Client: The target is a penicillin-binding C-terminal domain-containing protein from unclassified Elusimicrobiota.

Target sequence: MARNKMKSTTTFEEREIPCHRLASVSIEYPRNGETITHPSYTVQISAIPEAIGVEISIDGGEWLACRESLGLWWYDWERYEPGEHRLLVRISKDGGIVETSTPRRFTVILPS

Starting nanobody binder, numbered sequentially: EVQLVESGGGLVQAGGSLRLSCVASGIIVSRHVMAWYRQPPGNERDWVATIAGDRIKYADSVKGRFTVSRDNAKNTLYLQMNSLEPEDTATYYCWDYGSEIWGQGTLVTVSS

Modelled complex:
Amino acid sequence: MARNKMKSTTTFEEREIPCHRLASVSIEYPRNGETITHPSYTVQISAIPEAIGVEISIDGGEWLACRESLGLWWYDWERYEPGEHRLLVRISKDGGIVETSTPRRFTVILPS
Amino acid sequence: EVQLVESGGGLVQAGGSLRLSCVASGIIVSRHVMAWYRQPPGNERDWVATIAGDRIKYADSVKGRFTVSRDNAKNTLYLQMNSLEPEDTATYYCWDYGSEIWGQGTLVTVSS
């Protein structure tokens, strides 16, 4: 949730400046540091409208296309191992431009 | 290892048509974001089109004349080029964003 602290624009978190700057691609779920306990999970990704495609890399694996639906991008992930995992997403735009997210980390705990 | 092999290039009169093929191995074409690029003689590679799942985006210069498709059973990406112009003369390359691999290219020459 991108909730600004408020109101008056006169005194800001001035030492910390990039406001209104949105990432071109962002993993919405899972949240950073989340614990997942189901045997499958759908990753939810937002991207700027200019994105032609979104790709995901799981644990440094190959870059795979995500599906677009309802103004968002999705990857249906199954058969993952318990433990810590890392996701990267990236977009492709007109002219072949590629932009990559920061890593998203989360933990999987599955019932034995 | 990933390998992309383009074919279908040749000499064609202005106004004519060609279909290029990009046969892939080492990846599943439908699971990757892929693109066509072209390199006119003496110039840099220019983006032509990108396919990501069911979305296809074209460069303005080819919109309405070129169509990207794929045949999943043959693991092949196609570029159908219609209404060819001399400015379309170039070596055409298939690109896989996921593995960052180019094909060897196929030359298209459009004579007036």

Consultant: All structures and binding effects here are computed predictions, not measurements.

Client: The binder's H32, in CDR1, grazes target residues E62 through A65. Does binding get worse or better with H32V?

Consultant: Worse, most likely. The model cannot place this candidate reliably, and such light contacts do not explain why. The starting design remains the template, the best so far, on which each candidate is built.

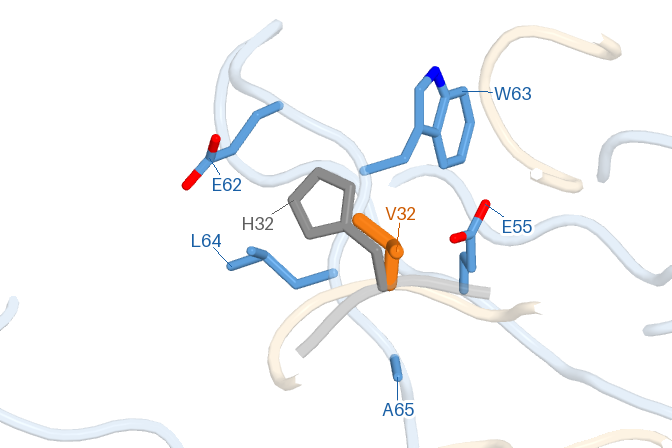
Close-up of H32V near target E62, W63, L64 and A65, with the old side chain gray, the new one orange and target residues blue. These views use one predicted model apiece and draw its polar contacts as dashes; a bond that most other predictions lack is treated as absent in the text.

Client: In CDR2, R55 hydrogen-bonds to the target's A51 backbone and rests against E68 and W73. In CDR3, G98's backbone bonds to target E55. Is binding lower or higher after R55K/G98F?

Consultant: Predicted lower, with no dependable binding geometry. Lysine has less reach than arginine, and phenylalanine adds bulk, so either could be responsible.

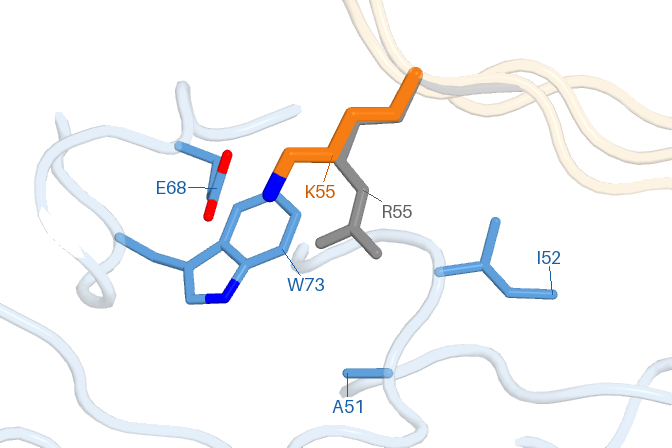
R55K overlaid on the template's pose, with target A51, E68 and W73.

Client: Binder R31 lies against target L64 and pairs backbones with A65, while binder E100 forms a salt bridge with target R90. Does R31Q/E100R sacrifice binding strength?

Consultant: Yes, predicted strength is sacrificed, and the pose is uncertain. Facing R90 with another arginine may cause repulsion, though the replacements cannot be separated.

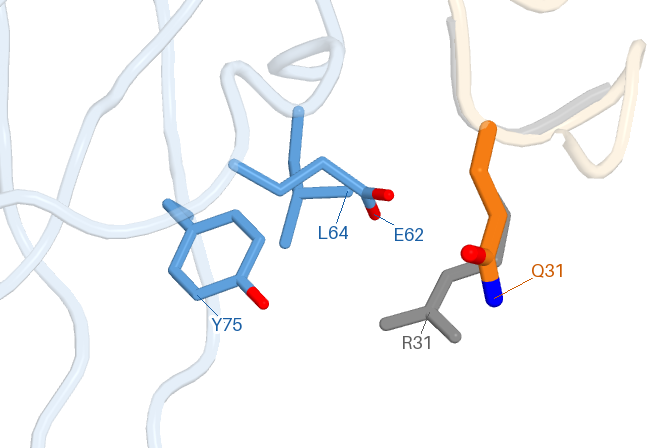
R31Q with target E62, L64 and Y75.

Client: Would R31E/R55Q, changing the arginines beside target L64 and E68, leave the binder binding any differently?

Consultant: Yes, more weakly in the prediction, with no settled placement. Together they make the binder more negative, which may suit this acid-bearing surface poorly.

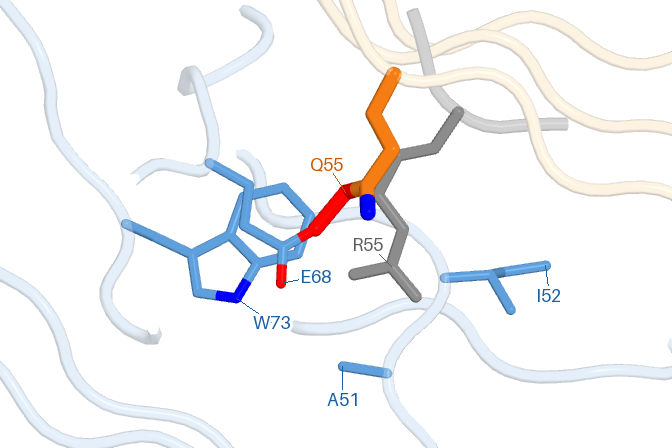
R55Q with target A51, E68 and W73.

Client: How should R31D alone, again at the contact with target L64 and A65, rank against the template?

Consultant: Below it in predicted binding, without a trustworthy pose. Short, acidic aspartate may be a poor substitute for a long, positive side chain near target E62.

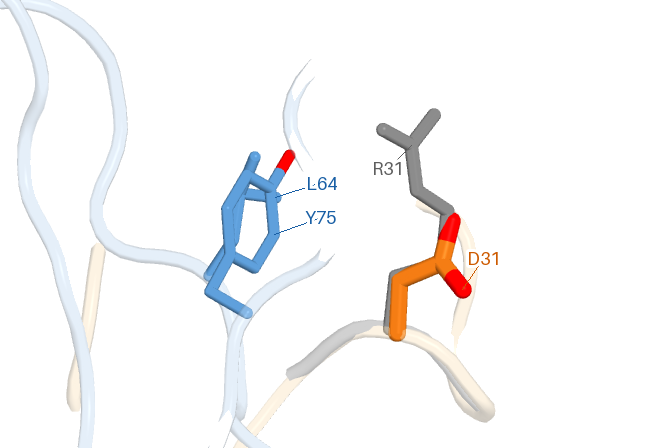
R31D overlaid on the template's pose, with target L64 and Y75.

Client: E100D shortens the binder's partner for target R90. Does binding get worse or better?

Consultant: Worse, most likely, and no clear arrangement emerges. The charge is unchanged, so reach may matter here.

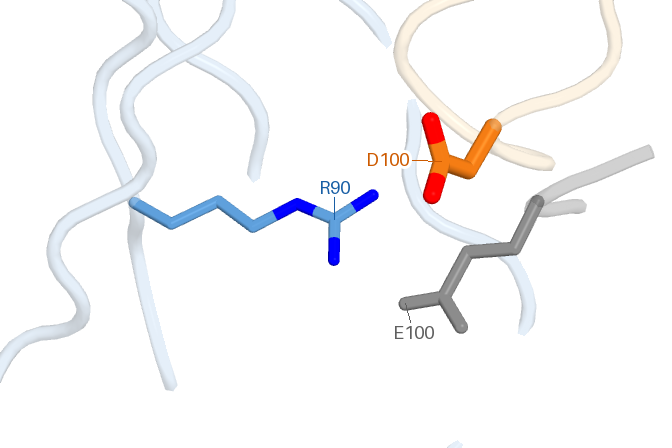
E100D with target R90.

Client: Binder Y97 sits against target S92 and V98, with a backbone hydrogen bond to R90. Is binding lower or higher after Y97W?

Consultant: Lower, by prediction. The candidate has no reliable fit, perhaps because the larger ring crowds the target's strand.

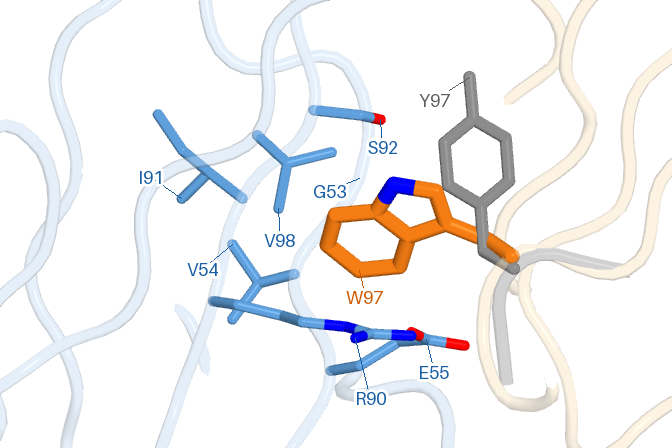
Y97W with target E55, R90, S92 and V98.

Client: Binder T50 touches target I52, and G98 bonds to target E55. Does T50F/G98V sacrifice strength?

Consultant: Yes, it is expected to, and the complex is poorly defined. Both replacements add bulk at close contacts, so either might obstruct the approach.

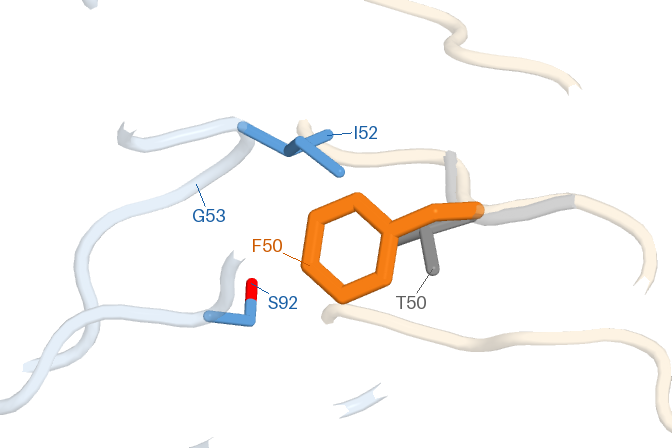
T50F overlaid on the template's pose, with target I52, G53 and S92.

Client: Would R31K/Y97F, at the contacts with target L64 and with S92 and V98, change binding?

Consultant: Yes, modelled binding weakens, leaving the placement doubtful. Both are conservative, keeping a charge and a ring, and neither can be singled out.

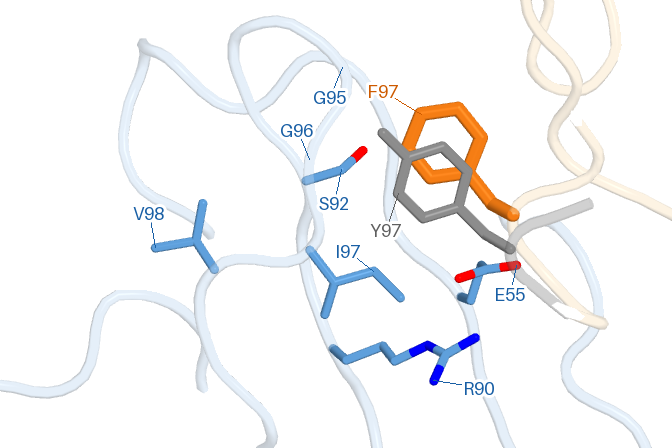
Y97F with target E55, R90, S92 and V98.

Client: How should G98R rank, replacing only the glycine that bonds to target E55?

Consultant: Below the template in predicted binding, with no convincing pose. Despite the acids nearby, there may be no room for a side chain, or the loop may need glycine's flexibility.

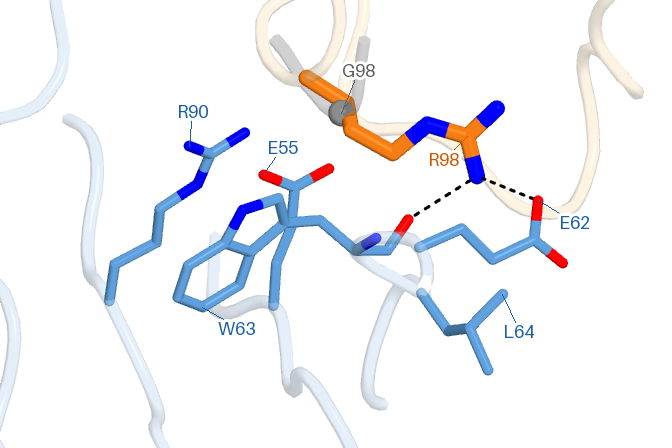
G98R with target E55, E62 and R90.

Client: Binder V33 nestles against target E55 and A65, and Y97 against S92 and V98. Does binding get worse or better with V33I/Y97F?

Consultant: Worse, most likely, again without a dependable pose. Phenylalanine is common to this pair and R31K/Y97F, making it a suspect, but isoleucine could also crowd the site.

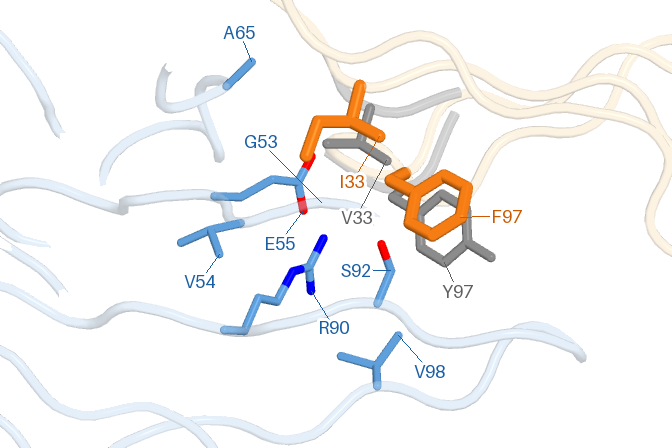
V33I/Y97F with target E55, A65, S92 and V98.

Client: Is binding lower or higher after Y97N, which removes the ring lying on target S92 and V98?

Consultant: Much higher, as predicted, and this becomes the template. N97 keeps the backbone bond to target R90, now hydrogen-bonds to and presses against E55, and touches I97. Binder E100 also gains contact with target I97. A compact polar group apparently suits this spot better than an aromatic ring.

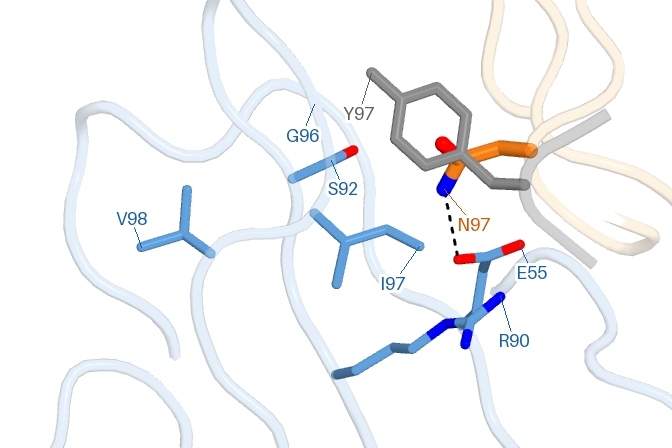
Y97N with target E55, R90, S92 and I97.

Client: E100 now meets both target R90 and I97. Does E100I sacrifice strength?

Consultant: Yes, computed strength falls. Isoleucine only brushes R90, losing the salt bridge and the I97 contact. A branched, nonpolar group seems ill suited beside that arginine.

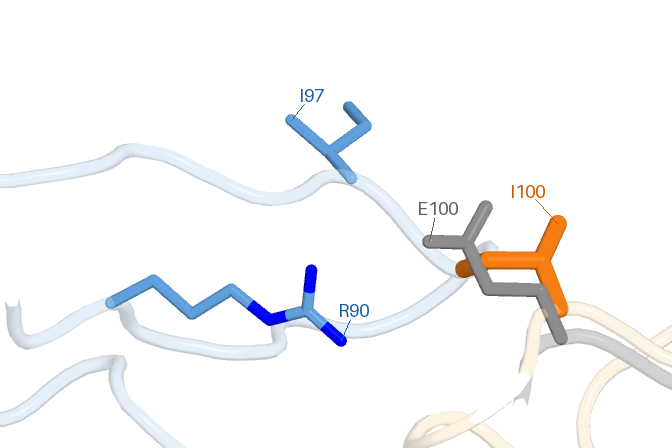
E100I with target R90 and I97.

Client: Would R31K/E100Q, altering the residue on target L64 and the one bridging to R90, make any difference?

Consultant: Yes, it is predicted to bind more strongly and becomes the template. K31 keeps the backbone pairing with target A65 but leaves L64, and Q100 scarcely reaches R90. Binder G98 gains a backbone bond to R90, while W47 loses target D94 and N97 loses target I97. The new bond may compensate, but neither replacement can take the credit alone. The salt bridge appears dispensable here.

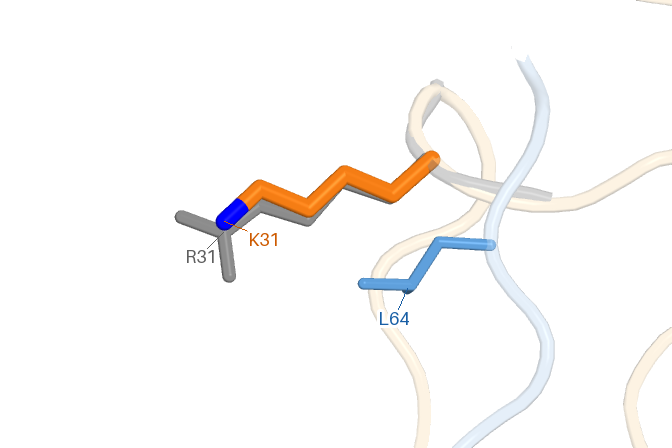
R31K with target L64.

Client: Binder D54, in CDR2, has no persistent target contact. How should D54T rank?

Consultant: About level in predicted binding, so the template stays. Threonine makes no lasting contact either. In the framework, W47 regains target D94, while Y37 loses a hydrogen bond to the target's G95 backbone.

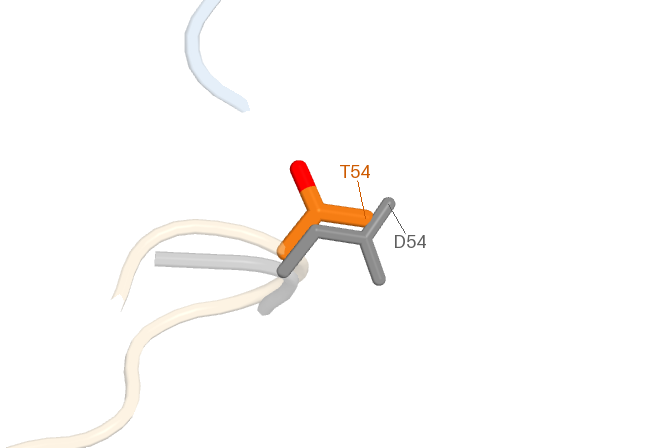
D54T, with no target residue close enough to draw.

Client: V33 rests on target E55 and A65, and R55 now forms a salt bridge with E68 alongside its A51 bond. Does binding get worse or better with V33P/R55Q?

Consultant: Far worse, most likely, with no credible pose. Proline could distort the binder's backbone, and glutamine cannot form that salt bridge. Their shares are unknown.

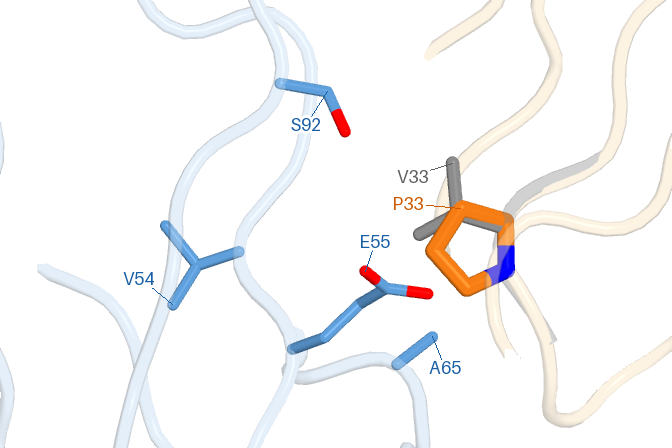
V33P overlaid on the template's pose, with target V54, E55 and A65.

Client: K31 pairs backbones with target A65, and G98 bonds to target E55 and R90. Is binding lower or higher after K31L/G98V?

Consultant: Far lower in the prediction, and the placement is unresolved. Every candidate replacing G98 has fared worse, suggesting a tight space, though losing lysine's charge may contribute.

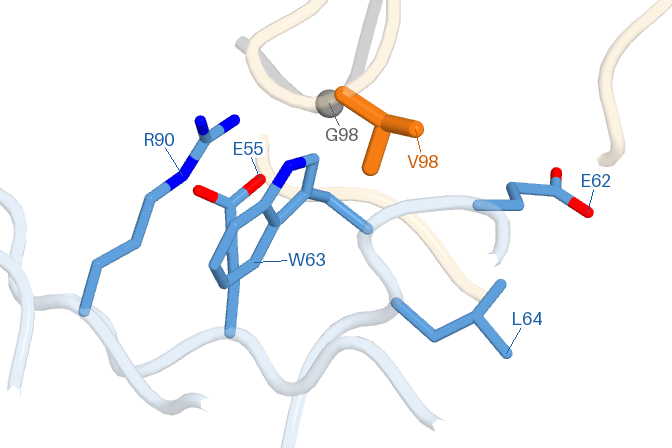
G98V overlaid on the template's pose, with target E55, E62 and R90.

Client: Neither V29 in CDR1 nor G53 in CDR2 touches the target consistently. Does V29L/G53L sacrifice strength?

Consultant: No, predicted strength improves, and both replacements are kept. L53 settles against target A65, C66 and R67, while L29 still makes no regular contact. Leucine probably fills unused space at 53, although the pair is never separated.

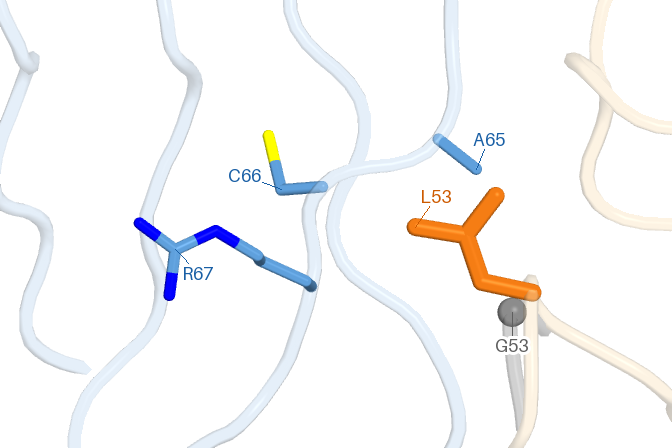
G53L with target A65, C66 and R67.

Client: Which design is best overall?

Consultant: That last candidate, carrying V29L/R31K/G53L/Y97N/E100Q. Its modelled interface is confident, and its predicted binding is far better than the starting design's.

Final sequence: EVQLVESGGGLVQAGGSLRLSCVASGIILSKHVMAWYRQPPGNERDWVATIALDRIKYADSVKGRFTVSRDNAKNTLYLQMNSLEPEDTATYYCWDNGSQIWGQGTLVTVSS

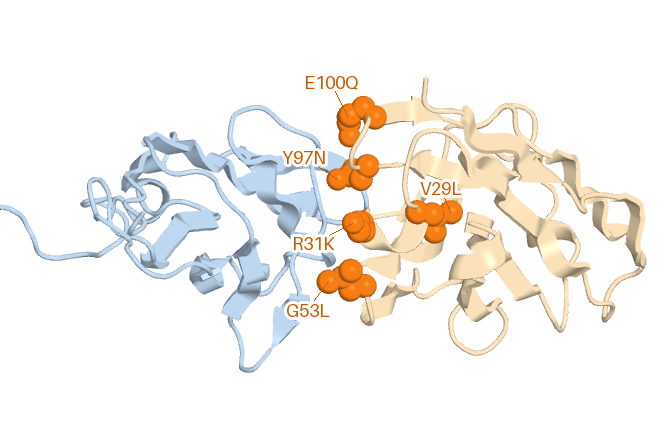
The final complex, with the target pale blue, the binder pale orange and side chains differing from the start as orange spheres.

Client: What does this target want from a binder?

Consultant: The predictions favor a compact, polar CDR3 against target E55 and R90. Asparagine at binder position 97 is the clearest gain, and glycine at 98 bonds to both through its backbone. At 100, a long polar side chain seems suitable, with glutamine ending up against target I97.

In CDR1, they favor a long, positive residue at 31, whose backbone pairs with target A65. H32 hydrogen-bonds to target E62 in the final model, and V33 fits against E55 and A65. In CDR2, they favor leucine at 53 over target A65 to R67, and arginine at 55 opposite E68. Binder W47, T50 and K57 cover target I52, and Y37 bonds to the target's G95 backbone, though only T50 among these is ever varied.

They disfavor aromatic rings at 97, side chains at 98, aspartate at 31, valine at 32, and aspartate or isoleucine at 100. Changing V33, T50 or R55 also looks risky, but that evidence comes only from paired replacements.